Engineer: The target is the CutA1 divalent ion tolerance protein, with the sequence MSVVVVFITAPKGKGEEIAGKIIESRLAACANVISGVKSVYWWKGKVERDEEDLIVLKTVEERLDELIEFVKRVHPYEVPEVIAVKVVKGLQEYLVWVENEVREA

The starting nanobody is QVQLQESGGGLVQAGGSLRLSCAASGNILRLRAMGWYRQAPGKEREFVAAIYGYSVTVYADSVKGRFTISRDNAKNTVYLQMNSLKPEDTAVYYCASLAGKYWGQGTQVTVSS

Backbone model:
């Protein structure tokens, strides 16, 4: 079972609400919410600039399909950014804690 | 392997209620997201309700306030309580495990005018 970090962007001011729903759903153990994120991206042939929130989650690979589905249903964007990276190494006690909080009891 | 079996469908008059059950065989995970979908004749399958973790629920707009999804992990069972039924709710209702994309065989709900 592998711990992953998941990045989700959200509209300015909505990061805490979305992160809260995710944590309450037991789909992730921990969420950090960063405001004031400057986003630069292609949209309909133009480079757009915006201010957003960034949600950083810690969870496990086995919960990713459920997490992505949940985010699609509750996220205000039609196509939200939800991407994951594997944790190569970390404090083992922390990694075990993440697994325990999202694993079936 | 997870196998899902729906029950509780039937014929009911508009304004009535039904409770659907979805019994899981195999080792259902207590935190796994479970959901209900429905398909009316000639239409695509559509989302009805889902439960995440122990009690976090999401509903399609068309059923909010009338339907309630719940789970009983001791019985490996998910329920859909359907109140104030309308003819538009007529469909085959499917239980699904969202993580593994397992589907039940469906149960028919028919709401007469």
């Amino acid at each position: 079972m592998s711990v992953v970090v998941v990045f989700i962007t959200a509209p300015k001011g909505k990061g805490e609400e979305i992160a809260g729903k995710i944590i309450e759903s037991r789909l992730a153990a921990c969420a950090n919410v960063i405001s004031g994120v400057k986003s630069v991206y292609w949209w309909k042939g133009k480079v757009e600039r915006d201010e957003e929130d960034l949600i950083v989650l810690k969870t496990v690979e086995e919960r990713l399909d459920e997490l992505i589905e949940f985010v699609k249903r509750v996220h205000p964007y039609e196509v939200p950014e939800v991407i994951a990276v594997k944790v190569v190494k970390g404090l083992q006690e922390y990694l075990v804690w993440v697994e325990n909080e999202v694993r079936e009891a | 392997q997870v196998q899902l079996q729906e029950s509780g469908g039937g014929l009911v008059q508009a304004g009535g209620s039904l409770r659907l059950s979805c019994a899981a065989s195999g080792n259902i995970l207590r935190l796994r997201a479970m959901g209900w979908y429905r398909q009316a004749p000639g239409k695509e399958r559509e989302f009805v309700a889902a439960i995440y973790g122990y009690s976090v629920t999401v509903y399609a707009d068309s059923v909010k306030g009338r339907f309630t999804i719940s789970r009983d992990n001791a019985k490996n069972t998910v329920y859909l309580q359907m109140n104030s039924l309308k003819p538009e709710d007529t469909a085959v209702y499917y239980c699904a495990s969202l993580a593994g994309k397992y589907w039940g065989q469906g149960t028919q709900v028919t709401v007469s005018s």

Analyst: All the structures and shifts in binding that follow come from computation, not measurement.

Engineer: Numbering sequentially along each chain, the first step edits the nanobody's CDR1 with L31→Y. What happens?

Analyst: It is expected to reduce affinity, so the starting design remains the incumbent. L31 rests against the target's loop residue R26 and hydrogen bonds through its backbone to target R63. With the larger tyrosine, the complex has no reliable placement, so the cause is unclear.

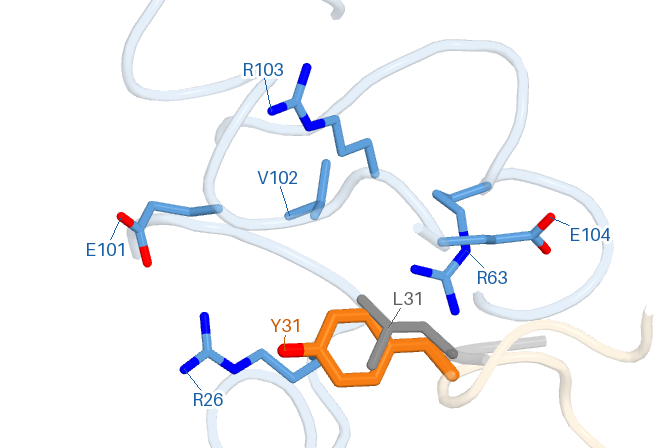
L31→Y near target R26, R63 and E104, with the old side chain gray, the new one orange and target residues blue. Only one of the repeated predictions is pictured each time, with dashes for its possible hydrogen bonds; the discussion ignores those that don't recur across predictions.

Engineer: What about Y52→K/V58→I in CDR2?

Analyst: The modelled interaction gets much weaker, and the pair is dropped. In the incumbent, Y52 lies against target S25 and F70, and V58 against target F70 and R73. The variant's position is uncertain. Lysine may be a poor substitute for a ring beside phenylalanine, but either edit could be responsible.

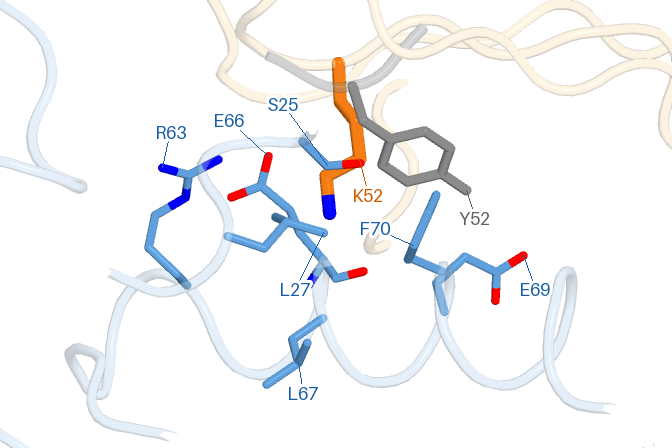
Y52→K, overlaid on the incumbent's pose, near target S25, E66 and F70.

Engineer: And Y52→D alone?

Analyst: That is predicted to impair binding severely, with no dependable pose. Aspartate is probably too short and polar to cover target F70, and it would bring negative charge toward target E66 and E69. Y52 stays.

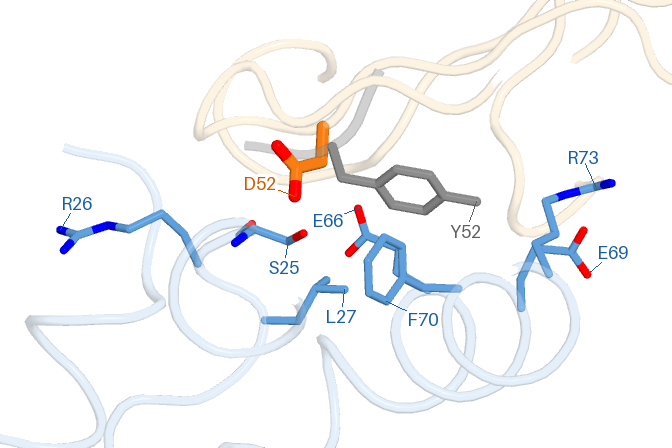
Y52→D, overlaid on the incumbent's pose, near target E66, E69 and F70.

Engineer: How does Y52→W/G53→A fare?

Analyst: Expected affinity falls sharply, and neither edit is kept. The binder's G53 makes a backbone-to-backbone hydrogen bond with target S25, a close approach that may leave little room for a methyl group. Tryptophan might also be too bulky next door. The unsettled structure cannot distinguish these possibilities.

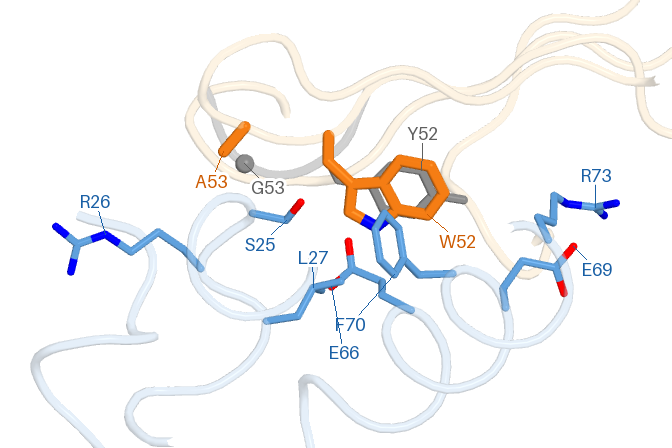
Y52→W/G53→A near target S25, R26 and F70.

Engineer: Back in CDR1, what does R30→Q/A33→D do?

Analyst: It is predicted to impair binding greatly, so the incumbent stands. R30 only grazes target E104, whereas A33 nestles against target E66 and hydrogen bonds to it through the backbone. No convincing pose emerges for the variant. Repulsion between aspartate and that glutamate is plausible, although a positive charge disappears from position 30 as well.

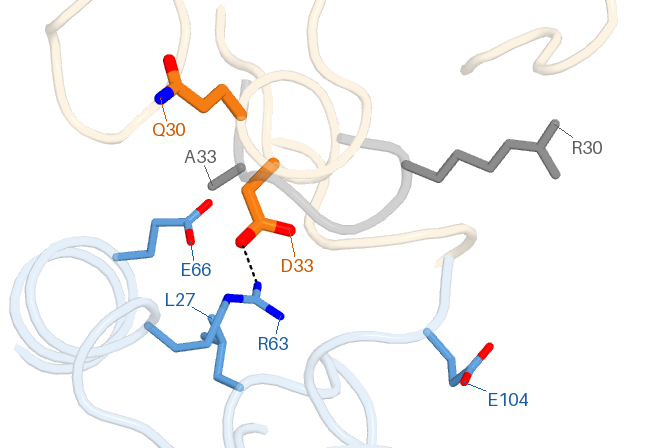
R30→Q/A33→D near target R63, E66 and E104.

Engineer: What comes of L31→Q/V56→W?

Analyst: A far weaker modelled interaction, and both edits are discarded. The binder's V56 fits against E24, S25 and F70 on the target's helices, where tryptophan may be too large. Glutamine also replaces the hydrophobic side chain beside target R26. With the docking unresolved, neither can be singled out.

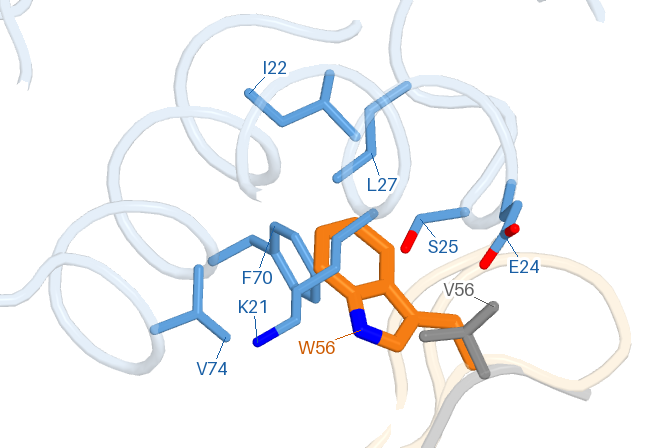
V56→W, overlaid on the incumbent's pose, near target E24, S25 and F70.

Engineer: And L29→F/R30→S in CDR1?

Analyst: Predicted binding is essentially unchanged, so the incumbent is retained. L29 leans on target E104, while F29 leans on target R63 instead. S30 hydrogen bonds to target E104 through both backbone and side chain, and the binder's Y52 gains a hydrogen bond to target E69. These additions bring no clear advantage, perhaps because exposed polar groups bond just as readily to water.

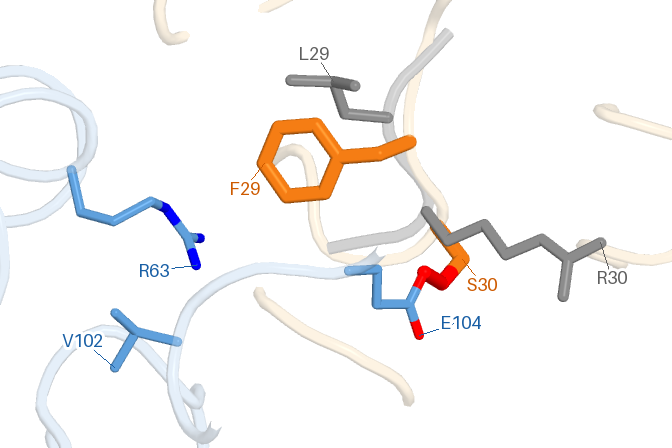
L29→F/R30→S near target R63, V102 and E104.

Engineer: What does L98→G do in CDR3?

Analyst: It is expected to enhance affinity, and it becomes the incumbent. L98 just brushes target E69, and glycine has no persistent contact here. The gains appear elsewhere: the binder's A99 settles against target D65, and its Y52 hydrogen bonds to target E69. Removing the leucine may let CDR3 sit closer to this acidic helix. The Y52 bond alone is an unlikely explanation, since it also forms in the previous step.

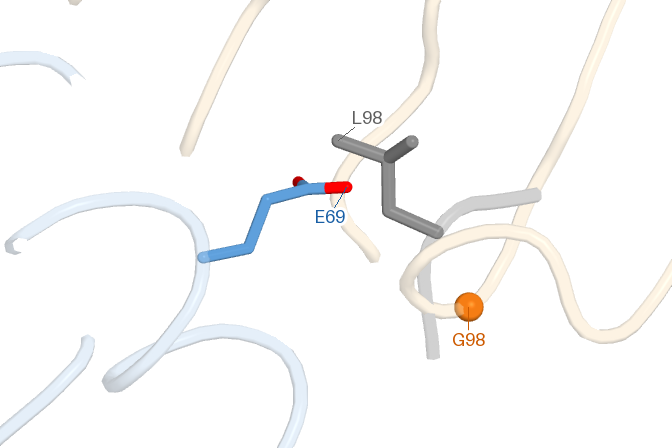
L98→G near target E69.

Engineer: Building on G98, what about L29→K/V58→Y?

Analyst: The modelled interaction gets much weaker, and the edits are left behind. L29 now only skims target E104, while V58 still sits against target F70 and R73. The variant cannot be placed with confidence. Tyrosine crowding the valine's site is a reasonable guess, but the lysine's effect is not separated from it.

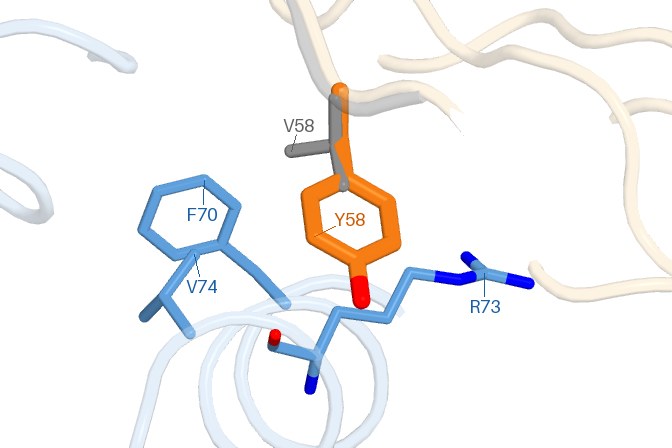
V58→Y, overlaid on the incumbent's pose, near target F70, R73 and V74.

Engineer: How about L31→Y/Y54→P, spanning CDR1 and CDR2?

Analyst: The pair is predicted to improve binding, and both edits enter the incumbent. Y31 keeps the leucine's contact with target R26 and the backbone hydrogen bond to target R63, though it gives up packing against target E104. Y54 has no lasting contact, while P54 lightly touches target E24 and R26 and may stiffen CDR2. Since L31→Y alone reduces predicted affinity in the starting design, its effect may depend on P54 or G98, or proline may supply the gain.

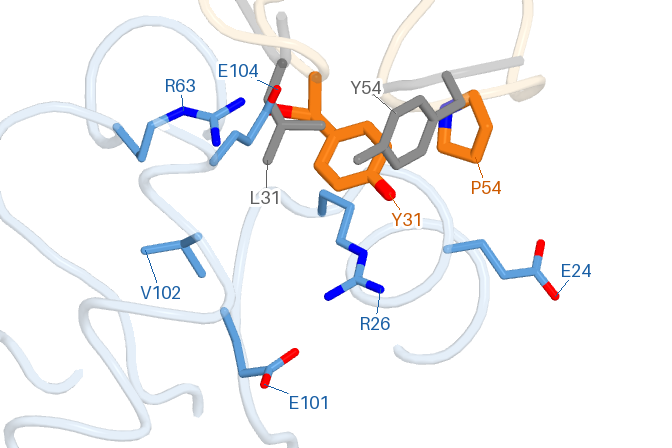
L31→Y/Y54→P near target E24, R26 and R63.

Engineer: What happens with V58→A alone?

Analyst: It is expected to reduce affinity considerably, so V58 stays. Alanine loses the valine's contact with target F70 and only just reaches target R73. Because nothing else is edited, this suggests that the valine's branched side chain provides important hydrophobic packing against the helix.

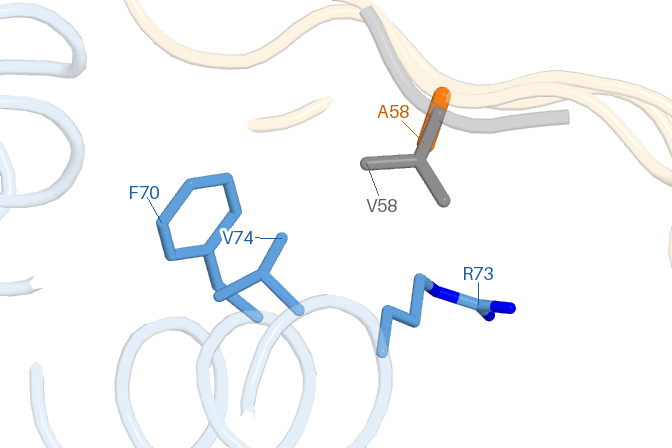
V58→A near target F70, R73 and V74.

Engineer: And Y52→I/V56→P?

Analyst: Predicted binding suffers badly, and the incumbent holds. Its Y52 now hydrogen bonds to target E69 and R73 besides covering target S25 and F70. Isoleucine has neither the ring nor the hydroxyl for that job, and proline could distort the backbone where V56 meets the target. Both are inferences, as the variant has no trustworthy pose.

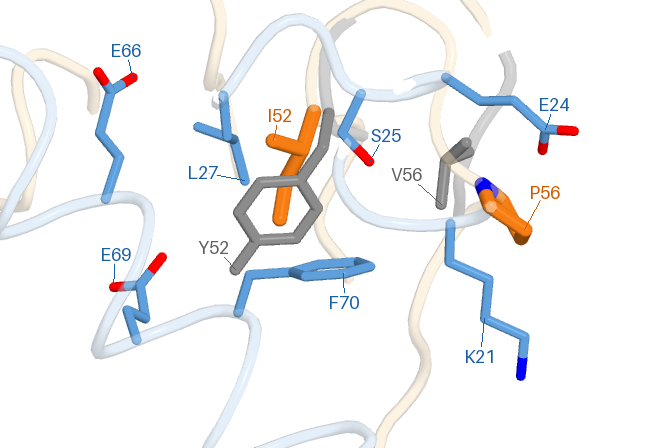
Y52→I/V56→P, overlaid on the incumbent's pose, near target S25, E69 and F70.

Engineer: What is the result of V58→E/G98→A?

Analyst: The modelled interaction gets far weaker, and neither edit carries forward. Glutamate might pair with target R73, but it would put a charge where valine covers target F70. Alanine adds bulk at G98, which in this incumbent grazes target E66. The binding arrangement becomes uncertain, and both edits could contribute.

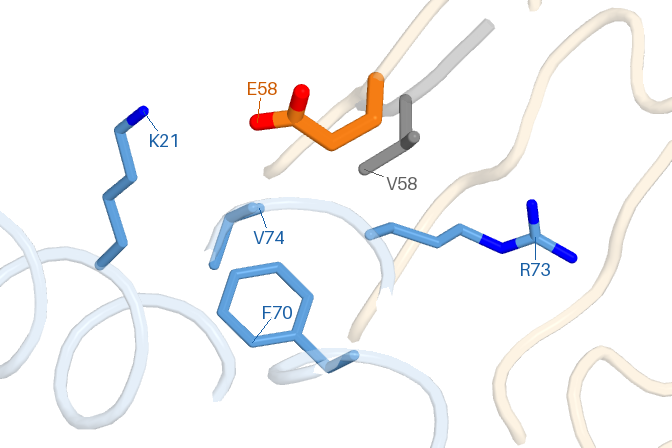
V58→E near target F70, R73 and V74.

Engineer: What about Y31→Q in CDR1?

Analyst: That is predicted to impair binding, so Y31 is kept. Glutamine preserves the contact with target R26 and the backbone bond to target R63, and even adds packing and a backbone hydrogen bond with target E104. Those contacts do not explain the loss. In this background, tyrosine's flat ring may simply suit the arginine better than a flexible amide does.

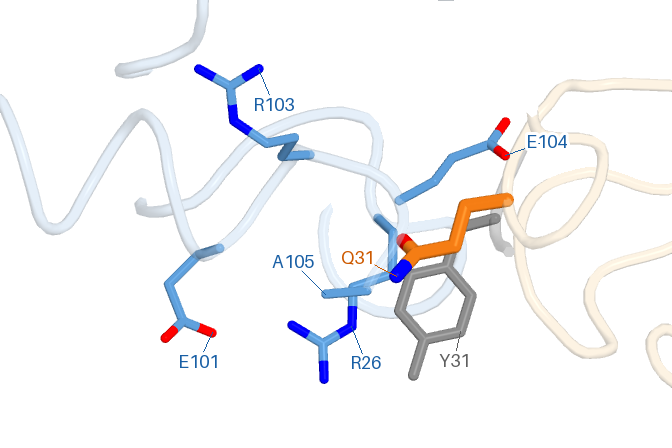
Y31→Q near target R26, R103 and E104.

Engineer: How does A33→Y/Y52→M turn out?

Analyst: It is expected to reduce affinity drastically and is set aside. Tyrosine may not fit where the binder's small A33 meets target E66. Methionine stays hydrophobic but cannot reproduce the hydroxyl's bonds from Y52 to target E69 and R73. No well-defined complex is available to show which matters more.

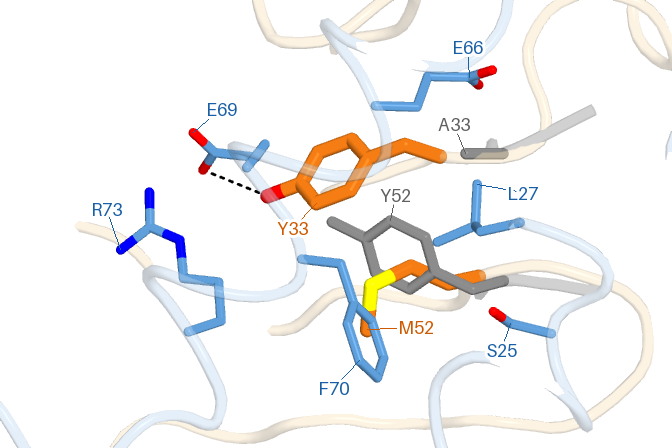
A33→Y/Y52→M near target E66, E69, F70 and R73.

Engineer: And A33→P/Y52→E at those same positions?

Analyst: Here the modelled interaction gets much weaker too, leaving the incumbent in place. Proline lacks the backbone NH with which A33 probably bonds to target E66. Glutamate removes the ring beside target F70 and adds an acid near target E69. Either could account for the poorly determined pose.

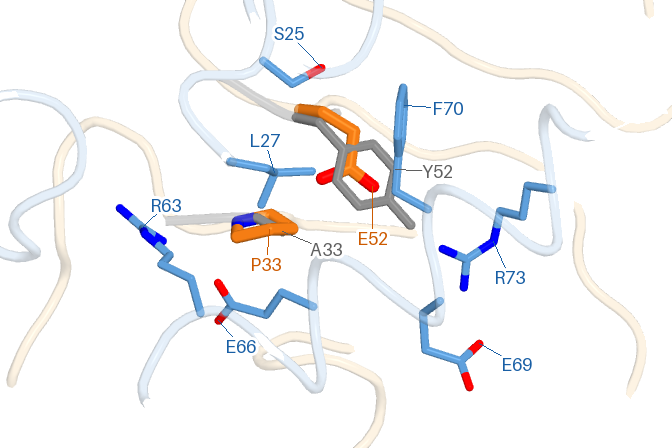
A33→P/Y52→E near target E66, E69 and F70.

Engineer: What does L29→Y do in CDR1?

Analyst: Expected affinity stays about level, and the edit is not adopted. L29 makes only glancing contact with target E62 and E104. Tyrosine lies more fully against E104 and A105 at the target's C-terminus, but the binder's Y31 loses its packing on target R26. The gain and loss may cancel.

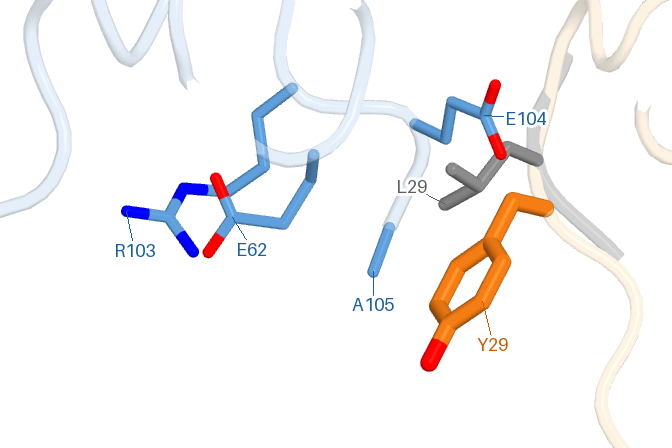
L29→Y near target E62, E104 and A105.

Engineer: What about the neighbouring edits I28→D/R30→G?

Analyst: They are expected to enhance affinity, and together they form the new incumbent. I28 has no regular contact, while D28 brushes target A105. R30 rests on target E104, whereas G30 only skims E104 and A105. Meanwhile, the binder's Y31 gains a backbone-to-backbone hydrogen bond with target E104. A less bulky, more flexible CDR1 may accommodate the target's tail better, though neither edit can take the credit alone.

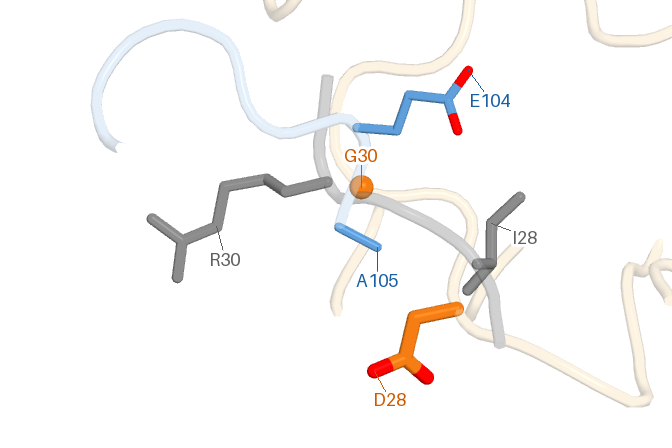
I28→D/R30→G near target E104 and A105.

Engineer: How does Y31→V/A50→R fare?

Analyst: It is predicted to impair binding heavily, and the incumbent is unchanged. Valine removes the ring beside target R26 and could disturb the backbone bonds to target R63 and E104. A50, in CDR2, sits just within reach of target R73, so arginine there may bring crowding and repulsion. The variant's placement is too doubtful to divide the blame.

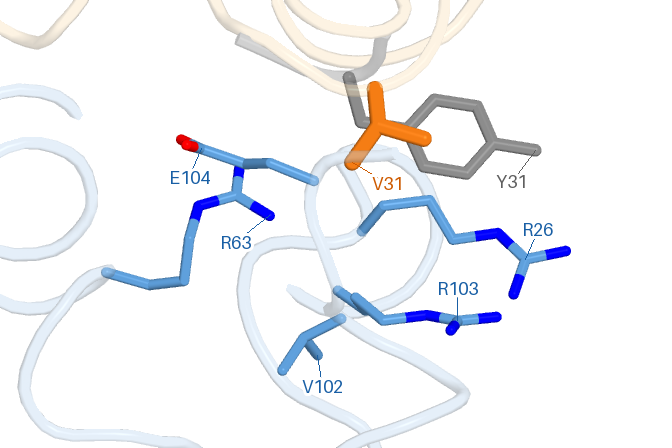
Y31→V/A50→R near target R26, R63 and E104.

Engineer: Which design comes out best overall?

Analyst: The one carrying I28→D/R30→G/L31→Y/Y54→P/L98→G. Its modelled interaction is far stronger than the starting design's, and its interface is predicted with confidence. Its sequence is QVQLQESGGGLVQAGGSLRLSCAASGNDLGYRAMGWYRQAPGKEREFVAAIYGPSVTVYADSVKGRFTISRDNAKNTVYLQMNSLKPEDTAVYYCASGAGKYWGQGTQVTVSS

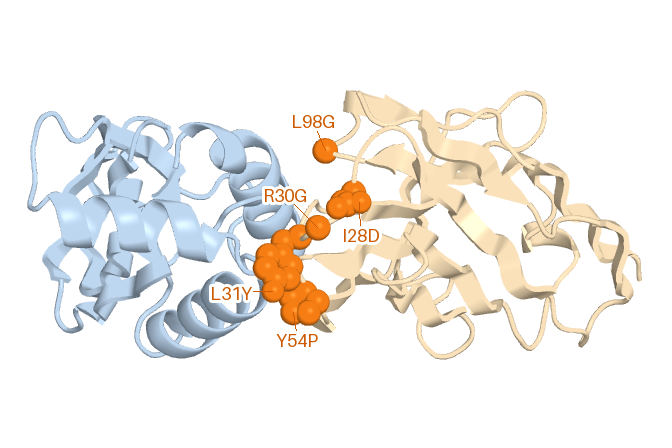
The final complex, with the target pale blue, the binder pale orange and the side chains that differ from the start as orange spheres.

Engineer: So what does this target want from a binder?

Analyst: The predictions favor a close fit around target F70 and R73. The binder's Y52 offers a ring to target S25 and F70 and a hydroxyl to target E69 and R73. Compact hydrophobic side chains at V56 and V58 complete the packing, with alanine too small at 58. The framework's Y37 hydrogen bonds to target R73 and its F47 lies against it, though neither is tested by an edit.

Small residues appear to suit the close approaches: binder G53 at target S25, A33 at target E66, and G98 beside A99, which meets the acidic patch of target D65, E66 and E69. In CDR1, with P54 and G98 present, tyrosine is preferred to glutamine at 31, lying against target R26 while its backbone bonds to target R63 and, in the final design, E104. The binder's R32 also rests on E104. Nearby, D28 and G30 are favored as a pair, and position 29 tolerates aromatic side chains without benefit.

The predictions argue against replacing Y52 or shrinking V58. Less firmly, because those edits come in pairs, they argue against bulk or charge at binder positions 33, 50 and 58, enlarging 53 or 56, and proline at 33 or 56. Extra contacts with the target's tail do not by themselves promise better predicted binding, while removing a marginal side chain can help its neighbours fit.